# Shaping a minibinder against Spiroplasma SepF

Target, from the Spiroplasma cell division protein SepF: MGWRSKKYKDNDENSNYKTSFQEQIQEFAPKNYQEIESIANVMILQKPIKVNLTTTVENDRRRIIDFLCGISYVIGFVVDKTDIHIYEFKNELS

Starting minibinder, 66 residues: SEALAREARELIISVVKAEAERGIFSGAYLGRRKAYHKMIRKENPSDEELRAIIEDLRRMKAEVLQ

Folding the sequences together gives this model.
């Protein structure tokens, strides 16, 4: 197999790759409460997210936030409201 | 196995969803779910251990929904 450390050594993709990872936050814009499980499935893997509730059915906004806050507690994330209806859930170390 | 680990993670989500719907969060259940999540992430539990975690999570969910 010819793809091992030799390729890795000649191409410094890890450096670029690491920079991209540090700044990528997956964004979600759920329309209703029924879309929250896909969001939770990303969070449970320790991945930071941004949730935009601007277009969310009004009665579902609080339900979504309450649920995601519950997940945040289990996985050790913090919640930051960055704008009206916009929230970030991320590891407390970052 | 990864299939069992996925099932356990999905059950953790399901219990949190049930608690959020009820507006009641139990401190006793909270600590166990957090510990189980940590085990799944960092301790590579055996299938036997994962099945025990899954069984306990199912019990928790049933109790939340009562």
């Amino acid at each position: 197999m010819g793809w091992r450390s030799k390729k890795y050594k000649d191409n410094d993709e890890n450096s670029n790759y690491k920079t991209s990872f540090q700044e990528q936050i997956q964004e979600f814009a759920p329309k209703n409460y029924q879309e929250i499980e896909s969001i939770a499935n990303v969070m449970i893997l320790q991945k930071p997210i941004k949730v935009n509730l601007t277009t969310t059915v009004e009665n579902d906004r609080r339900r979504i936030i309450d649920f995601l806050c519950g997940i945040s507690y289990v996985i050790g994330f913090v919640v930051d409201k960055t704008d009206i209806h916009i929230y970030e859930f991320k590891n407390e170390l970052s | 196995s990864e299939a069992l680990a996925r099932e356990a993670r999905e059950l953790i989500i399901s219990v949190v969803k049930a608690e959020a719907e009820r507006g009641i969060f139990s401190g006793a259940y909270l600590g166990r779910r957090k510990a189980y999540h940590k085990m799944i992430r960092k301790e590579n539990p055996s299938d036997e251990e994962l099945r025990a975690i899954i069984e306990d999570l199912r019990r928790m969910k049933a109790e939340v929904l009562q």

The site on SepF is mostly helical, with a hydrophobic patch (Ile44, Phe67, Ile71, Val74) and polar groups such as Tyr33, Glu37 and Asn41. The binder meets it with two helices. All structures and binding effects here come from computation rather than measurement. Each variant is built on the current lead, initially the starting design.

## 1. Glu21 to Trp

Q: Which direction does binding move with Glu21 to Trp?

A: Sharply downward, by prediction. In binder helix 1, Glu21 hydrogen-bonds to target Tyr33 and rests against it. Tryptophan replaces the carboxylate with a bulky ring, which may spoil that pairing, but the variant cannot be placed reliably.

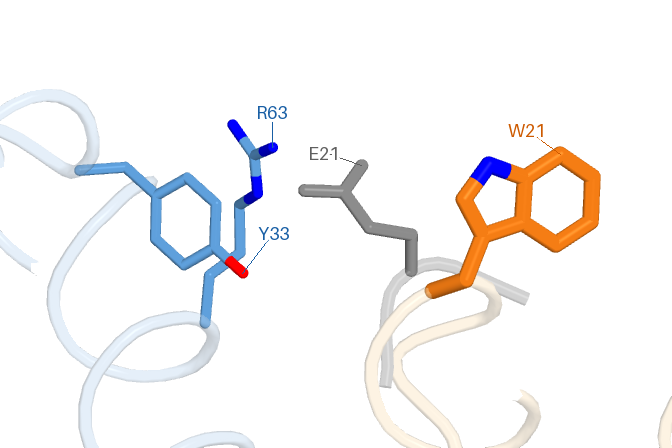
Binder Glu21 (gray) to Trp (orange), with target Tyr33 and Arg63 in blue. Dashes in these pictures mark polar contacts in a single prediction; a bond that most other predictions lack is treated as absent in the text.

## 2. Val16 to Leu, Lys17 to Ser

Q: Does Val16 to Leu with Lys17 to Ser enhance binding?

A: No, it greatly reduces predicted binding. Leu16 keeps valine's target partners, Phe67, Gly70 and Ile71, but the short Ser17 loses target Tyr33 and the salt bridge to Glu37. Binder Glu21 also loses its hydrogen bond. Either mutation could be responsible.

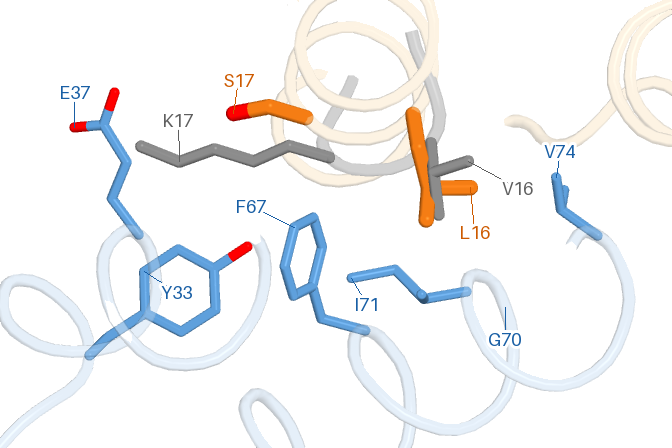
Val16 to Leu and Lys17 to Ser, with target residues including Glu37, Phe67 and Ile71.

## 3. His37 to Thr

Q: Is His37 to Thr worth synthesizing for tighter binding?

A: No, it is expected to bind far worse. From helix 2, His37 hydrogen-bonds to the backbone of target Ile44 and lies against Ile44, Val74 and Ile75. Threonine keeps only the Ile44 packing, probably for lack of reach.

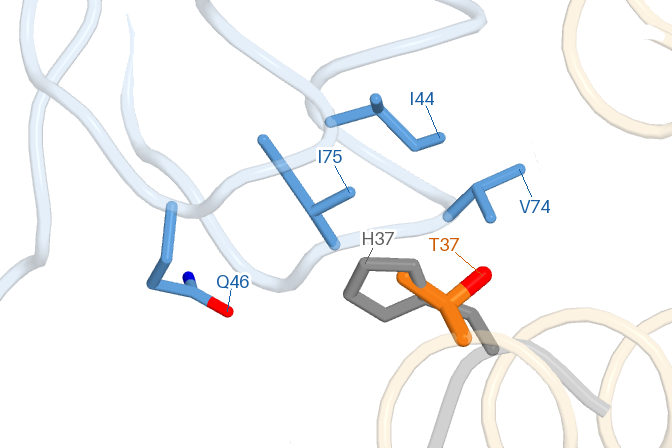
His37 to Thr, with target Ile44, Gln46, Val74 and Ile75.

## 4. Glu10 to Pro

Q: Relative to the current lead, is Glu10 to Pro tighter or looser?

A: Looser, as modelled. Glu10 only grazes target Asn41, so little contact is lost. More likely, proline disturbs helix 1, since it lacks the backbone NH that helical hydrogen bonding needs.

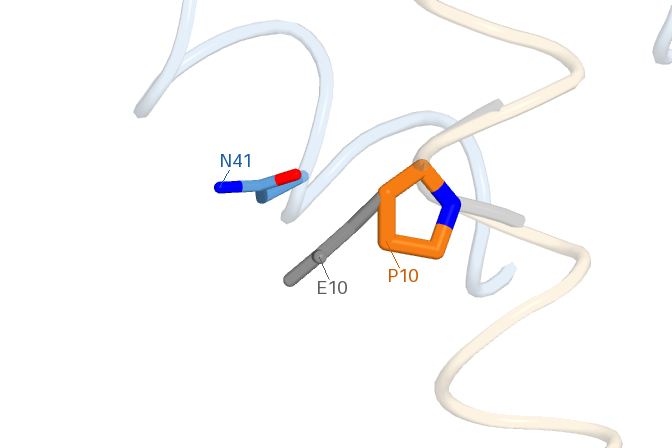
Glu10 to Pro, with target Asn41.

## 5. Ser26 to Pro

Q: What happens to binding with Ser26 to Pro?

A: It is predicted to rise, and this variant becomes the current lead. Ser26, in a binder loop, has no lasting target contact, while proline brushes target Tyr73. Binder Phe25 now meets target Asp66, and binder Leu30 reaches target Val74. Proline may stiffen the loop in a shape that presents these neighbours.

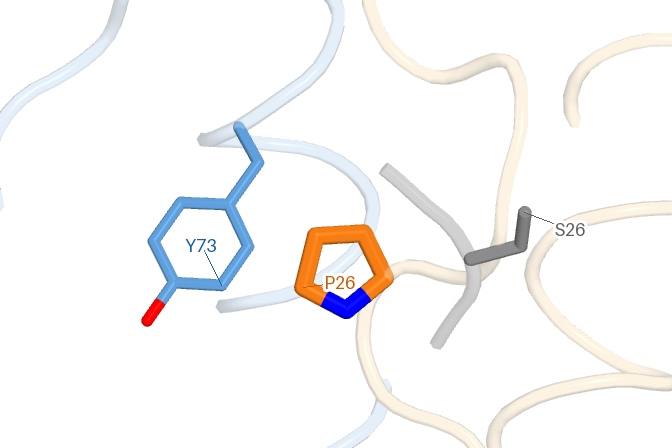
Ser26 to Pro, with target Tyr73 and the old binder overlaid on the new pose.

## 6. Phe25 to Lys

Q: Is Phe25 to Lys a help, a hindrance, or neither?

A: A predicted hindrance. Phe25 leans on target Asp66, but lysine finds no stable partner despite its complementary charge. The binder shifts, and its Ala20, Glu21 and Leu30 lose packing against target Phe67, Tyr33 and Tyr73, respectively. The ring may help seat both helices.

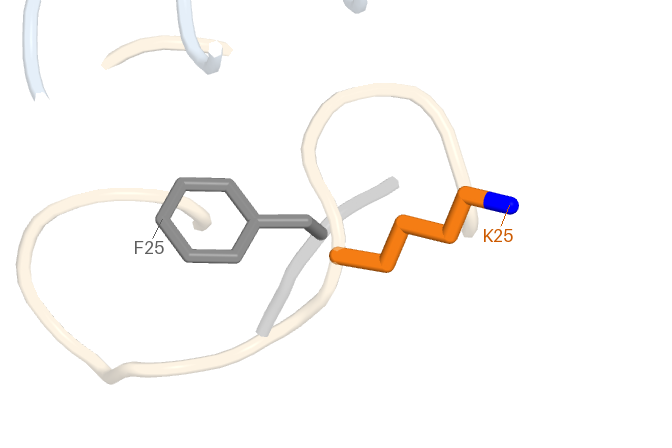
Phe25 to Lys, with the old binder overlaid on the new pose and no target residue near enough to draw.

## 7. Lys34 to Glu

Q: Which way does binding move with Lys34 to Glu?

A: Steeply downward, in the computation. Lys34, in helix 2, lies against target Val74; with glutamate, no dependable binding arrangement emerges. Negative charge may be unwelcome here, though no lost salt bridge explains why.

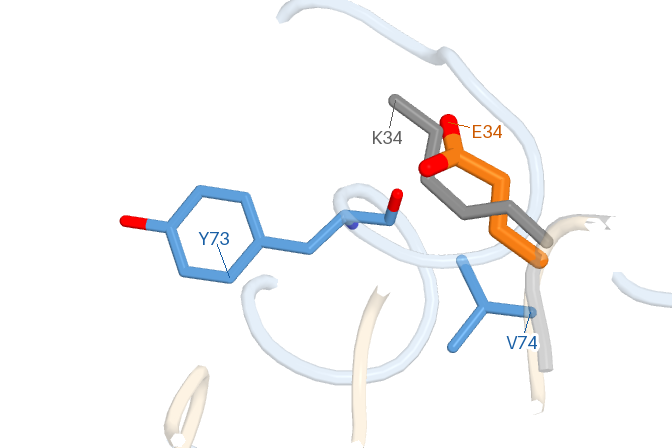
Lys34 to Glu, overlaid on the earlier pose, with target Tyr73 and Val74.

## 8. His37 to Ala

Q: Does His37 to Ala enhance binding?

A: No, predicted binding falls greatly. In the current lead, His37 hydrogen-bonds to both target Gln46 and the Ile44 backbone. Alanine merely skims target Val74, and binder Arg41 loses its own bond to Gln46. Taken with threonine, this suggests that histidine's reach and polar ring matter.

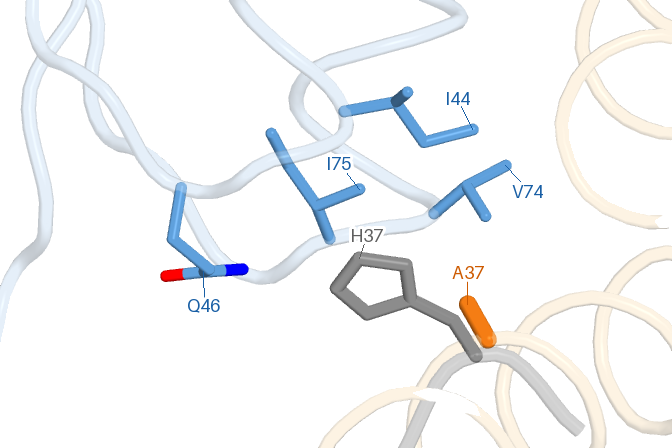
His37 to Ala, with target Ile44, Gln46, Val74 and Ile75.

## 9. Glu10 to Gln, Lys17 to Arg

Q: Is Glu10 to Gln with Lys17 to Arg worth making?

A: Likely so: predicted binding improves, and both mutations enter the current lead. The amide of Gln10 adds a hydrogen bond to target Asn41, which binder Ile13 stops touching. Arg17 stays against target Phe67, though lysine's salt bridge to Glu37 is absent in this model. This pairing alone cannot assign the credit.

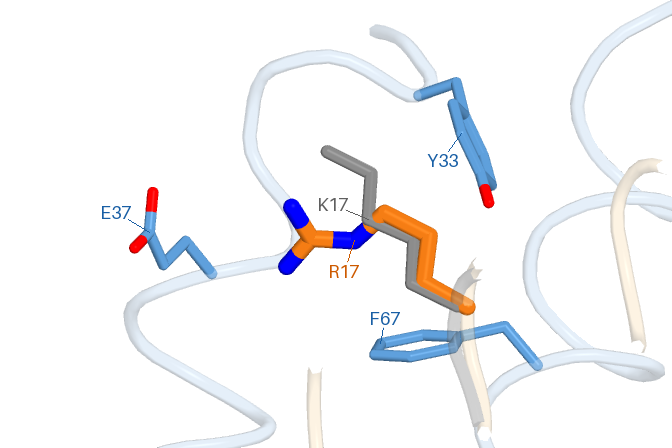
Lys17 to Arg, with target Tyr33, Glu37 and Phe67.

## 10. Gln10 to Arg, Lys34 to Ala

Q: Does Gln10 to Arg with Lys34 to Ala give a tighter or a looser binder?

A: Looser, by prediction. Arg10 gives up the bond to target Asn41, and binder His37 loses its bond to target Gln46, while Ala34 still touches target Val74. The missing polar contacts may account for the decline.

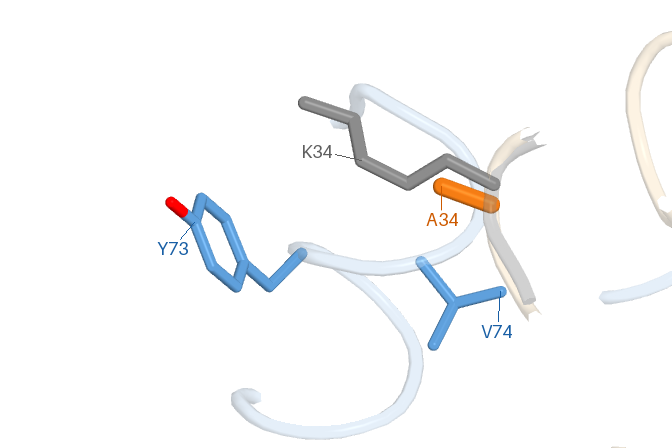
Lys34 to Ala, with target Tyr73 and Val74.

## 11. Arg9 to Glu, Glu21 to Ile

Q: What happens with Arg9 to Glu plus Glu21 to Ile?

A: Computed binding drops a long way, and the binder's placement becomes uncertain. In the current lead, Arg9 lays its long side chain on target Ile44 and Leu45. Glutamate is shorter and oppositely charged, while the Ile21 side chain cannot hydrogen-bond to target Tyr33. Both changes could contribute.

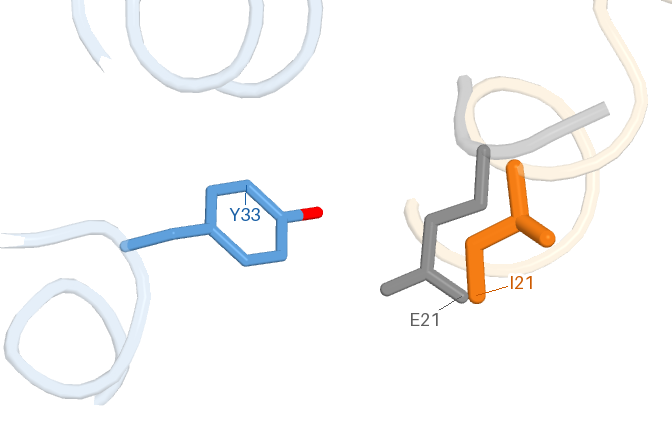
Glu21 to Ile, overlaid on the earlier pose, with target Tyr33.

## 12. Gln10 to Arg, Ile13 to Glu, Ala20 to Val, Lys34 to Tyr

Q: What is the verdict on Gln10 to Arg, Ile13 to Glu, Ala20 to Val and Lys34 to Tyr together?

A: A major hindrance, as modelled. The binder sits differently, with positions 10, 13 and 20 disengaged. Tyr34 occupies target Glu37, Ala40, Asn41, Ile44 and Phe67, the surface helix 1 had covered. Putting charge at the hydrophobic position 13 is one plausible cause.

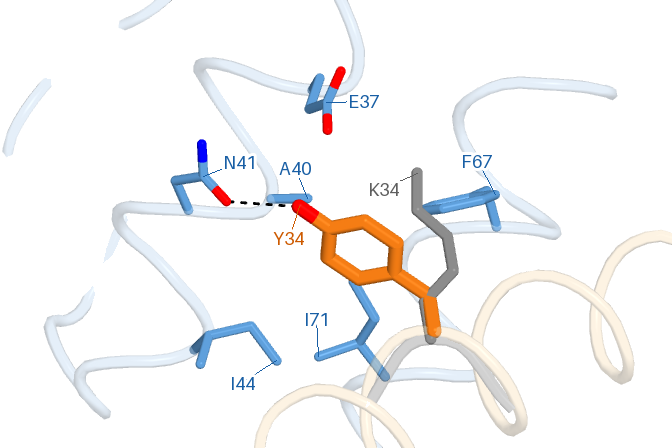
Lys34 to Tyr, with target residues including Asn41, Ile44 and Phe67, and the old binder overlaid on the new pose.

## 13. Arg17 to Lys

Q: Which direction does binding move with Arg17 to Lys?

A: Downward, by prediction. Lysine keeps target Phe67 and regains Tyr33 and the Glu37 salt bridge, so the contacts do not explain the result. The reversal does isolate position 17: with Gln10 present, arginine is preferred.

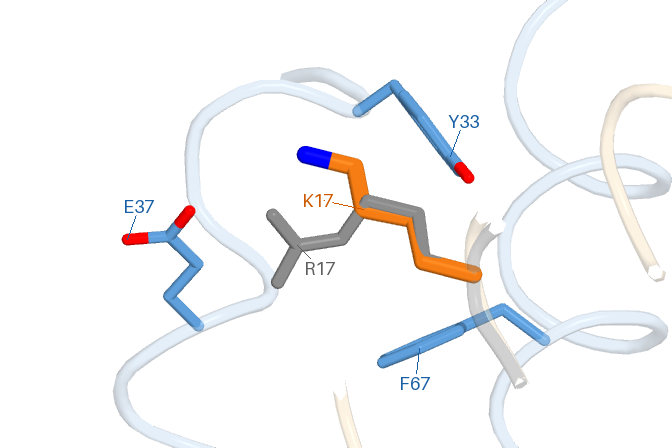
Arg17 to Lys, with target Tyr33, Glu37 and Phe67.

## 14. Glu21 to Asp, Tyr29 to Asp, Leu30 to Met, Gly31 to Arg

Q: Do Glu21 to Asp, Tyr29 to Asp, Leu30 to Met and Gly31 to Arg together enhance binding?

A: Yes, predicted binding improves, and all four join the current lead. Asp21 keeps the hydrogen bond to target Tyr33 and adds a salt bridge to target Arg63. In helix 2, position 29 stays off the interface, Met30 retains target Tyr73 but loses Val74, and Arg31 newly grazes Tyr73. Binder Lys34 and His37 gain packing on target Tyr73 and Val74, respectively. The salt bridge is an appealing explanation, but no variant isolates it.

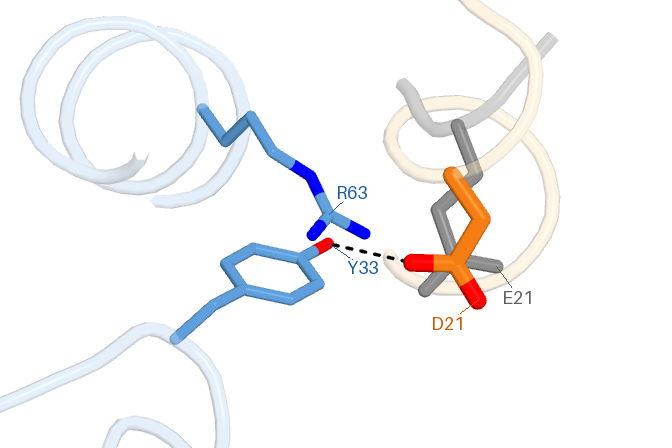
Glu21 to Asp, with target Tyr33 and Arg63.

## 15. Gln10 to Arg, Arg17 to Ala, Phe25 to Tyr, Met30 to Leu

Q: Is a variant with Gln10 to Arg, Arg17 to Ala, Phe25 to Tyr and Met30 to Leu worth synthesizing?

A: No, it is expected to bind worse. In the current lead, Arg17 does form a salt bridge with target Glu37; alanine keeps only the Phe67 contact. Arg10 loses target Asn41, Tyr25 loses a faint touch on target Asp66, and Leu30 still meets target Tyr73. The lost polar pairings may be the cost.

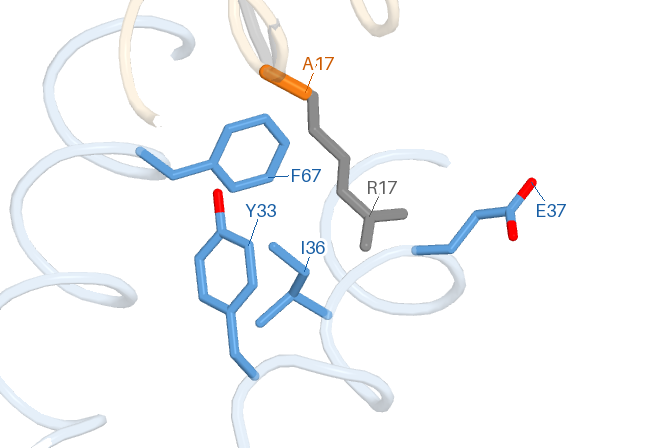
Arg17 to Ala, with target Tyr33, Ile36, Glu37 and Phe67.

## 16. Ile13 to Val

Q: Is Ile13 to Val tighter or looser than the current lead?

A: Neither; predicted affinity is about the same, and Ile13 stays. Valine, one carbon smaller, holds target Ala40 and Ile44 but misses Ile71. Binder Gln10 also loses its bond to target Asn41, suggesting that neither lost contact is essential.

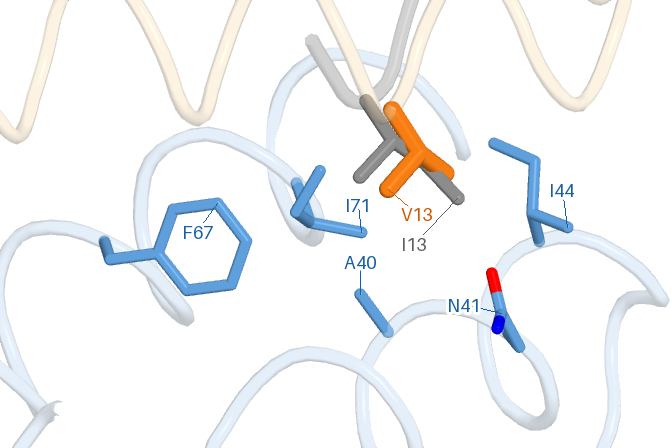
Ile13 to Val, with target residues including Ala40, Ile44 and Ile71.

## 17. Arg9 to Lys, Gln10 to Asp, Arg17 to Lys, Arg31 to Ile

Q: What happens with Arg9 to Lys, Gln10 to Asp, Arg17 to Lys and Arg31 to Ile?

A: Modelled binding falls sharply. Lys9 loses target Leu45, Asp10 loses target Asn41, Lys17 trades the bridge with target Glu37 for packing on Tyr33, and Ile31 leaves target Tyr73. The binder shifts, pulling its Met30 and Lys34 off Tyr73 too. Several modest losses may be adding up.

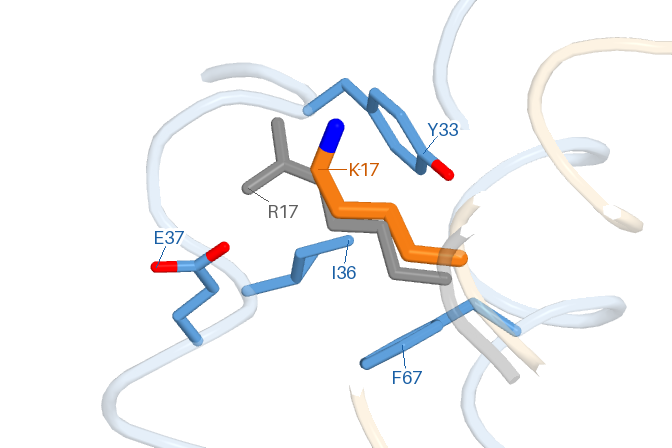
Arg17 to Lys, with target Tyr33, Ile36, Glu37 and Phe67.

## What SepF wants from a binder

The best design is variant 14, predicted to bind far better than the start. It carries Glu10 to Gln, Lys17 to Arg, Glu21 to Asp, Ser26 to Pro, Tyr29 to Asp, Leu30 to Met and Gly31 to Arg.

Final sequence: SEALAREARQLIISVVRAEADRGIFPGADMRRRKAYHKMIRKENPSDEELRAIIEDLRRMKAEVLQ

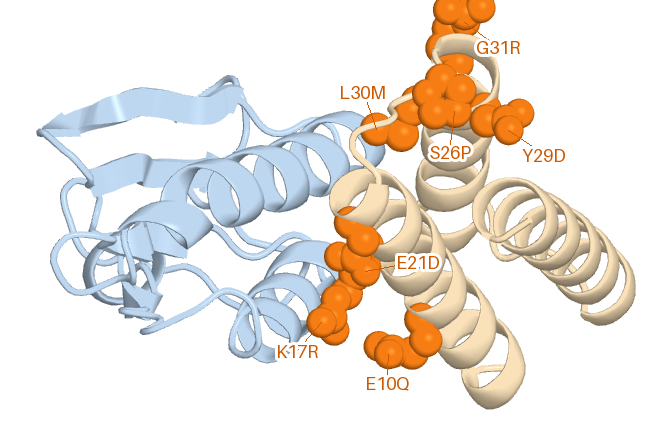
The final complex, with the target pale blue, the binder pale orange and side chains that differ from the start as orange spheres.

On binder helix 1, the predictions favor nonpolar side chains at 13, 16 and 20 over target Ile44, Phe67 and Ile71, with isoleucine or valine acceptable at 13. Around them, they favor arginine over lysine at 17 and a carboxylate at 21 facing target Tyr33 and Arg63. Binder Arg9 and Gln10 complete this face, though their individual value is less certain.

Further along the binder, the predictions favor Phe25 and Pro26 in the loop, Met30 and Lys34 against the target's Tyr73 and Val74 patch, and especially His37, bonded to the backbone of target Ile44. They argue against shrinking His37, hydrophobic replacements at 21, glutamate at 34, lysine at 25 and proline at the helical position 10.